# Nanobody variants against a DUF7041 domain-containing protein

The target was a DUF7041 domain-containing protein from *Araneus ventricosus*.

Target sequence: MDKEIKTEFEISRVAFRPPPFSEHDPDIWFAHIESQFSGAGISEDSTKYHALVSALDSRILSQARDIVLAPPRDDAYTALKERIISLFSQSENA

Starting nanobody, numbered sequentially along the chain: QVKLQESGGGLVQPGESLTLSCAVSVRGFSINLMGWYRQAPGKQREMVASILNNGNAAYLDSVKGRFTVSRDNTKNTVKLQMNSLKPEDTAIYYCNALVDMGDDLESYWGQGTQVTVSS

This is the structural model for those sequences.
Amino acid sequence: MDKEIKTEFEISRVAFRPPPFSEHDPDIWFAHIESQFSGAGISEDSTKYHALVSALDSRILSQARDIVLAPPRDDAYTALKERIISLFSQSENA
Amino acid sequence: QVKLQESGGGLVQPGESLTLSCAVSVRGFSINLMGWYRQAPGKQREMVASILNNGNAAYLDSVKGRFTVSRDNTKNTVKLQMNSLKPEDTAIYYCNALVDMGDDLESYWGQGTQVTVSS
Repeated sequence: MDKEIKTEFEISRVAFRPPPFSEHDPDIWFAHIESQFSGAGISEDSTKYHALVSALDSRILSQARDIVLAPPRDDAYTALKERIISLFSQSENA
Repeated sequence: QVKLQESGGGLVQPGESLTLSCAVSVRGFSINLMGWYRQAPGKQREMVASILNNGNAAYLDSVKGRFTVSRDNTKNTVKLQMNSLKPEDTAIYYCNALVDMGDDLESYWGQGTQVTVSS
């Protein structure tokens, strides 16, 4: 995929491959996946939201159940991201 | 109880089409996100397509324009129309549903259906 900008270089079928969620460093984890969004050309909020929900375990999604079940019409990705960071950044202080 | 039953896999030639279907048996619970994932031998499972209950869908870049995901909320069925199939699409395809169980969200998986594309 050399002439196509995107990161779909050698394994074009896998343009978005997040690492396992980092409960100890959620800020870093989000920085990683957001870098992958840019490389994969993922810019729409709804597409980012789908990718995020698909990347997280149901255990983690359950802790943000209200947003998962009723995402805001706009900024659904941002809302879920901020909730997840809030949930696990407090754990870091322990 | 929640059960997922996939169908539609098979052996096809490059350029041909297949339709995968997944029926989700759920009673008294709602289904949030449904989707299709695939895993080829020696590789990690990857999201192929996912679809919210309002019809909003997202796709793996390599299948955009070739695959279409749809769902029927009255029948709790998700389908994946796969056109212009290529050998690199060969994998076991799994249906997944994120189900609201009341206090928890639970993810349920089908048993998988083999799709093989060979010339």

All structures and binding effects described here are computed predictions, and none has been tested by experiment.

## Asn56→Phe/Asp103→Ser

The starting nanobody served as the first reference, the design against which a variant was judged. Its Asn56, in CDR2, hydrogen-bonded to target His50, while Asp103 in CDR3 only grazed target Arg65.

Computed binding went down, and the reference was kept. The variant could not be placed reliably on the target. Phenylalanine has no side-chain hydrogen-bonding group, which may have mattered beside His50, although the serine could also have contributed.

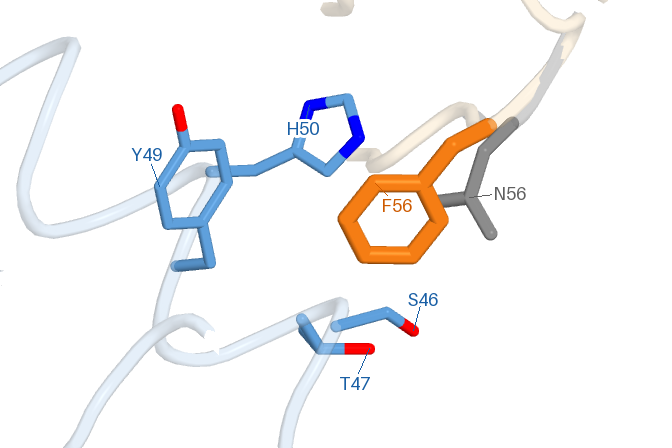
Asn56→Phe overlaid on the reference pose near target Ser46, Thr47, Tyr49 and His50, with the old side chain gray, the new one orange and target residues blue. Dashes in these pictures mark polar contacts in a single prediction; some don't hold up in repeat predictions, and the text doesn't count them.

## Leu33→Met/Ala58→Phe

Leu33 in CDR1 rested against target Val53, and Ala58 in CDR2 against target Thr47 and His50.

Predicted affinity was higher, and this variant became the reference. Met33 reached target Ser54 as well as Val53, while Phe58 added target Phe16, Ile42 and Ala51 to the alanine's contacts. The ring probably filled a largely hydrophobic patch that a methyl group could not span, though the two replacements share the credit.

Elsewhere, binder Ser50 replaced binder Tyr37 as the hydrogen-bond partner of target Ser54, and binder Glu46 formed a salt bridge with target Arg17. Binder Asn56 lost a hydrogen bond to target His50.

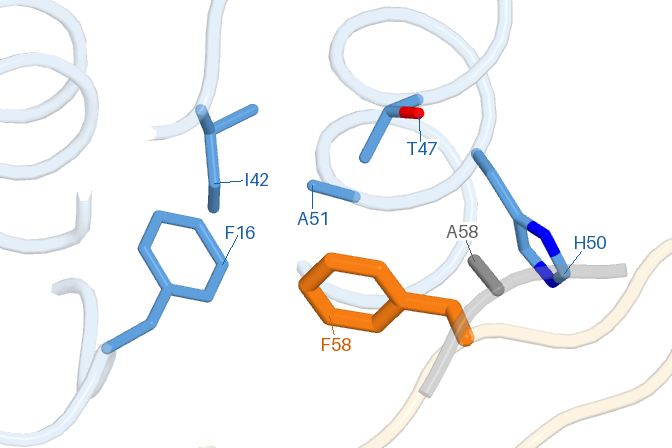
Ala58→Phe with target Phe16, Ile42, Thr47, His50 and Ala51.

## Asn53→Val/Asp104→Thr

Asn53 in CDR2 had no consistent contact with the target, and Asp104 in CDR3 only brushed target Ser62 and Arg65.

The pair was predicted to boost binding and was carried forward. Val53 still made no lasting contact, and Thr104 remained as marginal as the aspartate, so the contacts do not explain the gain.

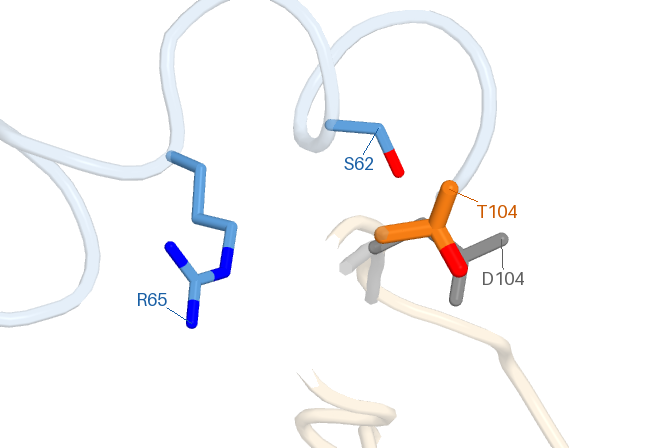
Asp104→Thr with target Ser62 and Arg65.

## Asn56→His

By this stage, the binder's Asn56 made only slight contact with target His50.

Computed binding went up, making this variant the new reference. His56 hydrogen-bonded to both Ser46 and His50 of the target and packed against them. Imidazole combines a flat surface with polar nitrogens, which probably suited these polar neighbors. The phenylalanine tried earlier offered a ring without such groups.

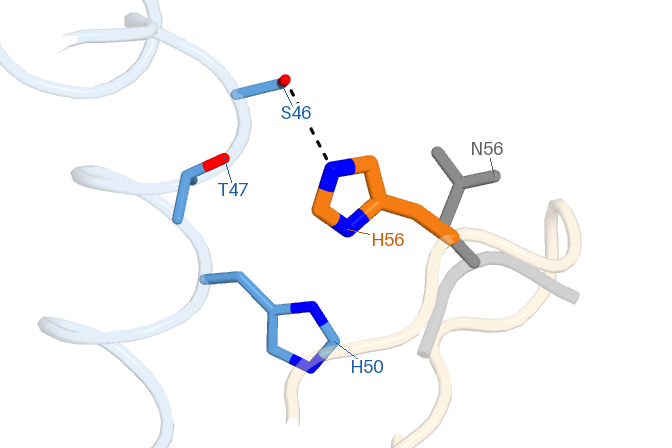
Asn56→His with target Ser46, Thr47 and His50.

## Leu52→Ala/Phe58→Ala

In CDR2, Leu52 lay against target Tyr49 and His50, while Phe58 covered target Phe16, Ile42, Thr47, His50 and Ala51.

Predicted affinity was much lower, and the reference stood. Ala52 scarcely reached His50, and Ala58 kept only Thr47 and His50. The nanobody shifted, gaining some CDR1 contacts but losing the hydrogen bonds from its Ser50 to target Ser54 and from its His56 to target His50. Removing two large side chains probably left too little packing to hold CDR2 in place.

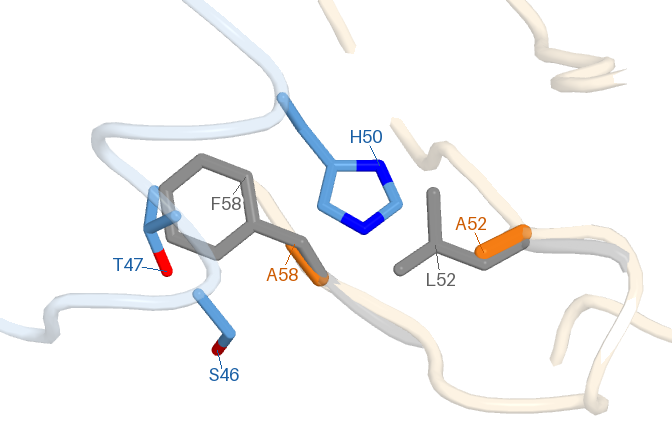
Leu52→Ala/Phe58→Ala near target Ser46, Thr47 and His50, with the earlier binder overlaid on the new pose.

## Met33→Ala/Leu52→Ala

The binder's Met33 contacted target Val53 and Ser54, and its Leu52 contacted Tyr49 and His50 on the same target helix.

These replacements were expected to reduce affinity sharply and were not kept. No dependable pose emerged. Two alanines would probably leave a gap along that helix, though this variant could not show how much each mattered.

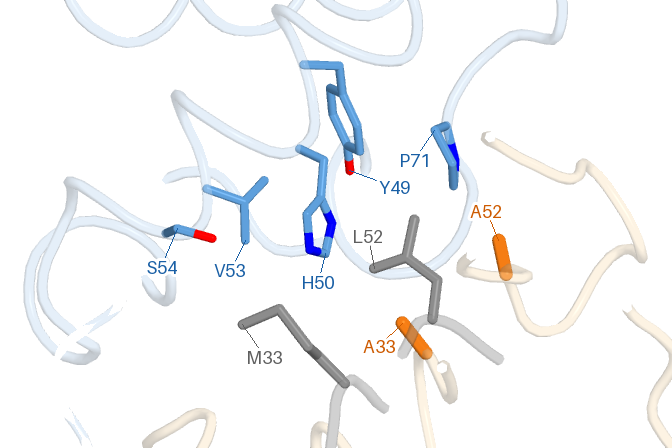
Met33→Ala/Leu52→Ala with target Tyr49, His50, Val53 and Ser54.

## Leu52→Ala/His56→Tyr

Both binder residues bordered target His50. Leu52 also touched target Tyr49, and His56 hydrogen-bonded to target Ser46 and His50.

Computed binding fell steeply, leaving the reference unchanged. The variant's position on the target was uncertain. Tyrosine is longer than histidine and carries its polar group at the tip, so it may have missed the hydrogen bonds just as the alanine removed neighboring packing.

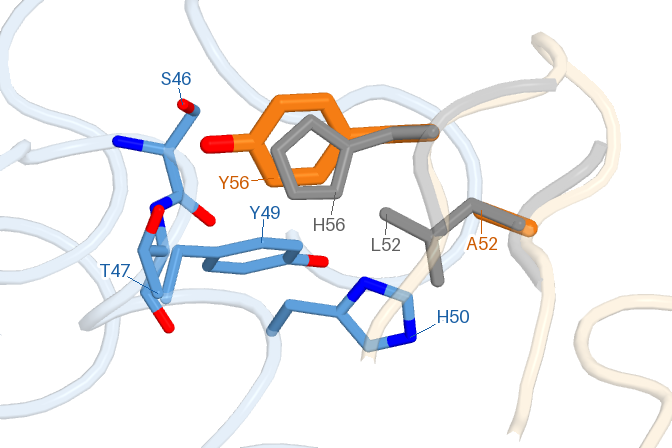
Leu52→Ala/His56→Tyr overlaid on the reference pose near target Ser46, Thr47, Tyr49 and His50.

## Asn32→Ile/Asp100→Lys

Asn32 in CDR1 lightly touched target Val68 and Leu69. Asp100 in CDR3 formed a salt bridge with target Arg65 and packed against Leu69.

The variant was predicted to diminish binding greatly and was set aside. It yielded no trustworthy model of the complex. Lysine would put a positive charge beside Arg65 in place of an attractive negative one, a plausible cause, although the isoleucine's effect was not separated.

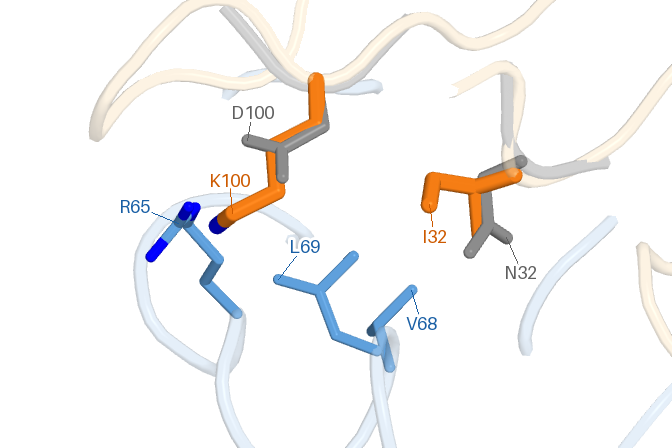
Asn32→Ile/Asp100→Lys overlaid on the reference pose near target Arg65, Val68 and Leu69.

## Met33→Phe

This replacement changed only the CDR1 methionine that lay against target Val53 and Ser54.

Predicted affinity was far lower, so methionine stayed. No reliable pose was found. Leucine and methionine had both been accommodated here, which suggests that the site accepts an aliphatic chain more readily than a broad, rigid ring.

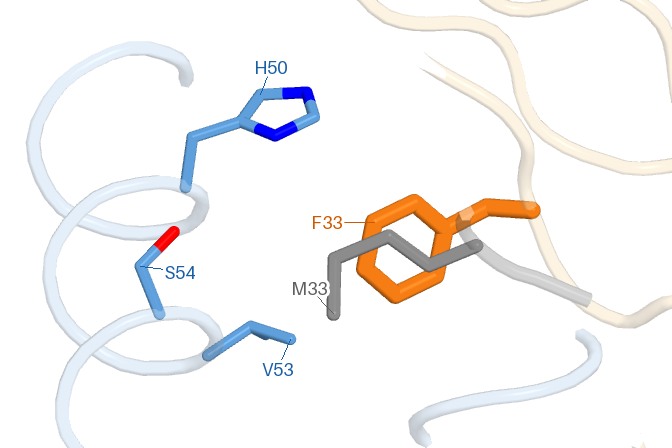
Met33→Phe with target His50, Val53 and Ser54.

## Asn32→Tyr/Phe58→Ala

The binder's Asn32 sat at the fringe of target Val68 and Leu69, while its Phe58 occupied the patch that includes target Phe16, Ile42 and Ala51.

Computed binding dropped substantially, and the reference was retained. Tyr32 packed against Val68 and Leu69 and hydrogen-bonded to target Tyr49 and the Val68 backbone. However, Ala58 touched only target Thr47 and His50, the pose moved, and binder His56 lost its hydrogen bond to target Ser46. The new CDR1 contacts apparently could not make up for the missing ring.

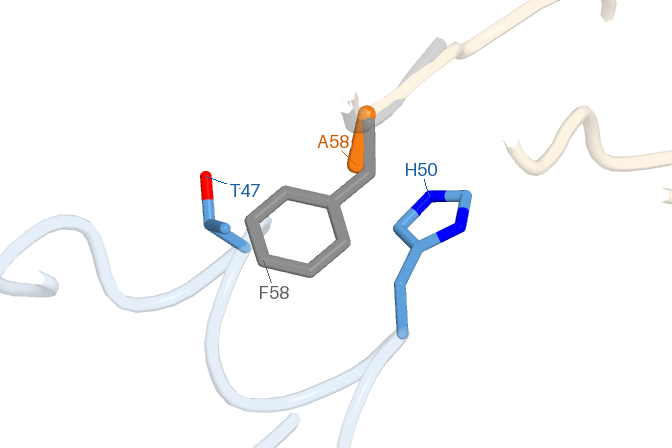
Phe58→Ala near target Thr47 and His50, with the earlier binder overlaid on the new pose.

## Met33→Ala/His56→Tyr

In the reference, Met33 packed against target Val53 and Ser54, and His56 bonded to target Ser46 and His50.

This combination was expected to reduce affinity considerably and went no further. The model did not settle on a clear binding position. Lost packing at 33 and altered hydrogen-bond geometry at 56 could each have contributed.

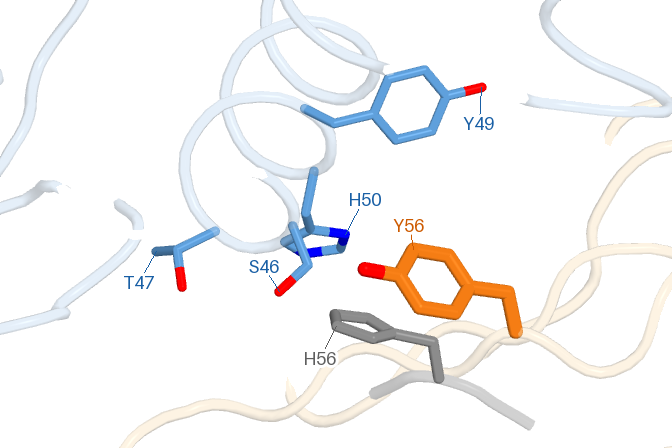
His56→Tyr with target Ser46, Thr47, Tyr49 and His50.

## Leu52→Ala

Here the binder's Leu52, which rested on target Tyr49 and His50, was replaced on its own.

Predicted affinity fell a long way, and leucine was retained. The variant had no well-defined pose. Its branched side chain had probably supplied packing against the two target rings that alanine was too short to provide. This replacement alone might therefore account for much of the loss in the earlier pairs containing it.

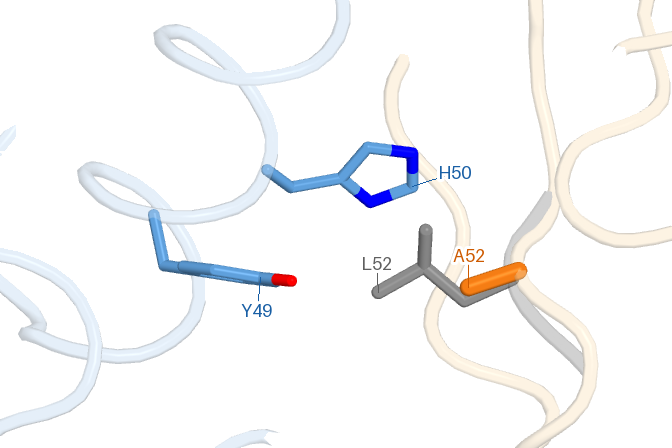
Leu52→Ala overlaid on the reference pose near target Tyr49 and His50.

## Ser50→Asp

Ser50 in the binder's CDR2 hydrogen-bonded to target His50 and Ser54.

The replacement was predicted to diminish binding strongly and was dropped. The complex could not be modeled with confidence. A serine hydroxyl is small and can both donate and accept hydrogen bonds. Aspartate is larger, normally only accepts them and is costly to shield from water, so it probably fitted this site poorly.

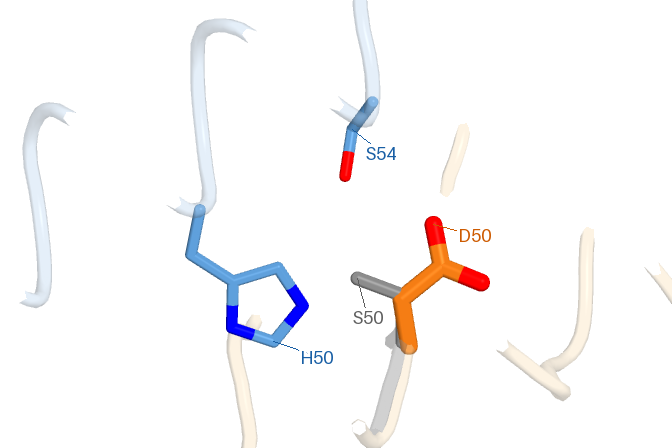
Ser50→Asp overlaid on the reference pose near target His50 and Ser54.

## Asn32→Tyr/His56→Tyr

The binder's Asn32 only skimmed target Val68 and Leu69, whereas its His56 made hydrogen bonds and packing contacts with target Ser46 and His50.

Computed binding went down markedly, and the reference remained. Tyr32 again packed against Val68 and Leu69 and bonded to target Tyr49 and the Val68 backbone. Tyr56 kept only the packing against His50, and binder Met33 lost contact with target Ser54. Losing histidine's hydrogen bonds is a likely cause, but Tyr32 was never tested alone, so its extra contacts cannot be assumed to have helped.

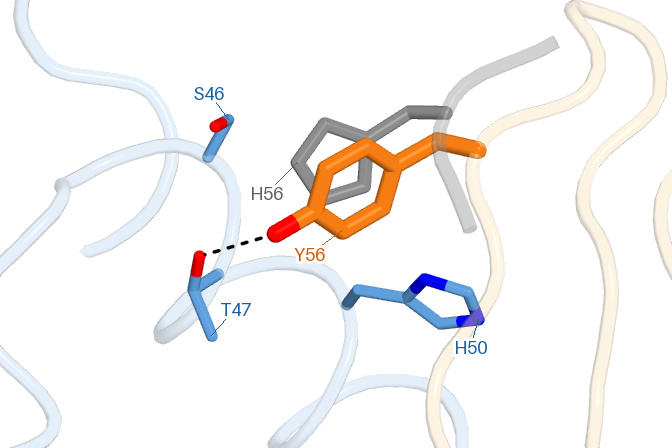
His56→Tyr with target Ser46, Thr47 and His50.

## Gly102→Tyr

Gly102 in CDR3 hydrogen-bonded to target Arg65 through its backbone.

With tyrosine there, predicted affinity was much lower, and glycine was kept. No convincing pose was obtained. Glycine permits backbone angles that other residues resist, so tyrosine may have distorted the loop or simply crowded the arginine.

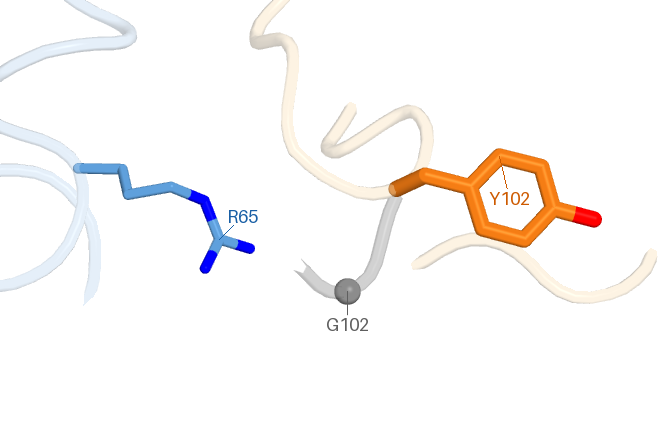
Gly102→Tyr with target Arg65.

## Leu52→Thr/Asp100→Phe

The binder's Leu52 packed against target Tyr49 and His50, and its Asp100 paired with target Arg65 while touching Leu69.

The variant was expected to reduce affinity severely and was not adopted. Its placement on the target was unresolved. Threonine is shorter and more polar than leucine, and phenylalanine cannot form a salt bridge, so two separate parts of the interface were probably weakened.

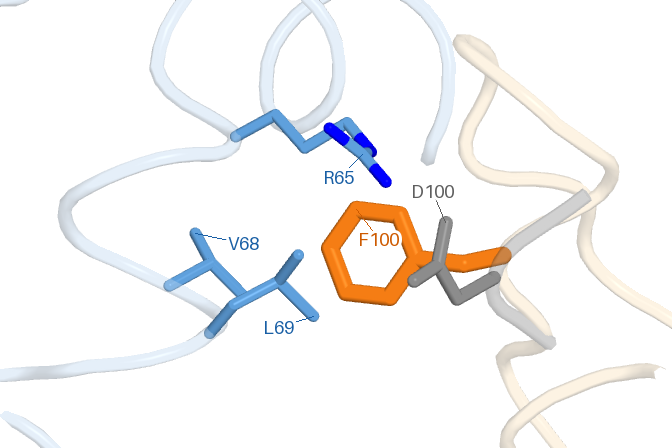
Asp100→Phe overlaid on the reference pose near target Arg65, Val68 and Leu69.

## Leu105→Phe/Glu106→Lys

In CDR3, Leu105 nestled among target Leu61, Ser62, Arg65 and Val68, with a backbone hydrogen bond to Ser62. Glu106 made only glancing contact with target Ser58.

Computed binding was far weaker, so the reference held. The variant lacked a reliable pose. Phenylalanine may have been too bulky for the leucine's niche, although the charge reversal at 106 could also have been responsible.

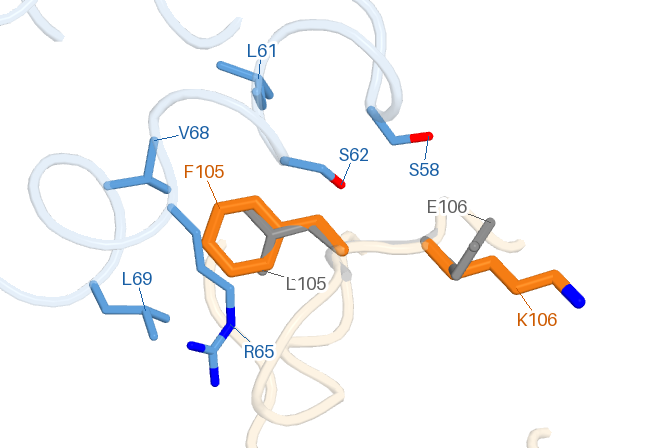
Leu105→Phe/Glu106→Lys overlaid on the reference pose near target Ser58, Leu61, Ser62, Arg65, Val68 and Leu69.

## Leu52→Val/Phe58→Met

The binder's Leu52 touched target Tyr49 and His50, and its Phe58 spanned target Phe16, Ile42, Thr47, His50 and Ala51.

Predicted affinity was greatly lowered, and neither replacement was kept. Val52 and Met58 each packed against His50 only. The pose shifted, separating binder Met33 and Ser50 from target Ser54, and binder Leu98 from target Ser58. Both new residues were hydrophobic, which suggests that reach and shape also mattered.

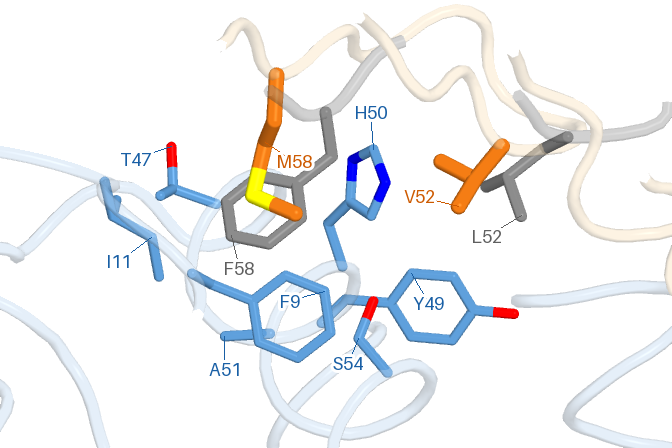
Leu52→Val/Phe58→Met with target Thr47, Tyr49, His50, Ala51 and Ser54.

## The final design

The best design was the reference established by Asn56→His, carrying Leu33→Met/Asn53→Val/Asn56→His/Ala58→Phe/Asp104→Thr. Its predicted affinity was far higher than that of the starting nanobody, and its modeled interface was of moderate confidence.

Final sequence: QVKLQESGGGLVQPGESLTLSCAVSVRGFSINMMGWYRQAPGKQREMVASILVNGHAFYLDSVKGRFTVSRDNTKNTVKLQMNSLKPEDTAIYYCNALVDMGDTLESYWGQGTQVTVSS

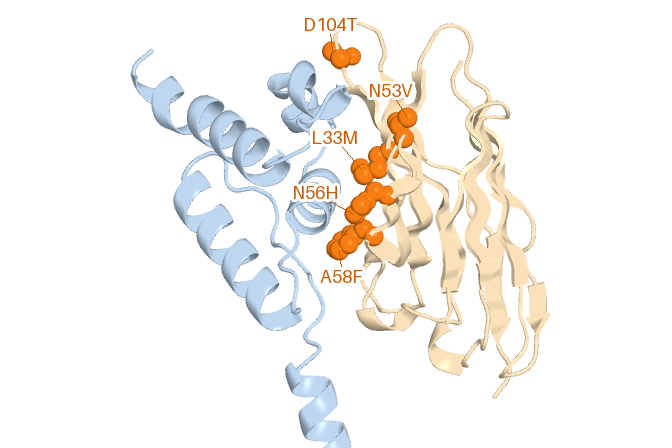
The whole final complex, with the target pale blue, the binder pale orange and side chains that differ from the start as orange spheres.

## What this target wants from a binder

The predictions favor close packing and well-placed hydrogen bonds around target His50. On the binder, that means a small hydroxyl at Ser50, a leucine-sized hydrophobic group at 52 and a polar ring at His56. Phe58 extends the interface to target Phe16, Ile42 and Ala51, and flexible Met33 covers target Val53 and Ser54. Single replacements support the choices at 33, 50, 52 and 56, whereas the case for Phe58 rests on paired ones.

Around target Arg65, the predictions favor a negative charge at binder Asp100, glycine at 102 and leucine at 105, of which only the glycine was tested alone. Binder Leu98 against target Ser58 and Leu61, and a salt bridge from binder Asp61 to target Arg13, complete the modeled interface, but neither position was varied.

The computed results argue against shortening binder residue 52, placing an aromatic ring at 33 or 102, or putting aspartate at 50. Less directly, they discourage alanine at 33, phenylalanine or tyrosine at 56, and removing the ring at 58 or the negative charge at 100.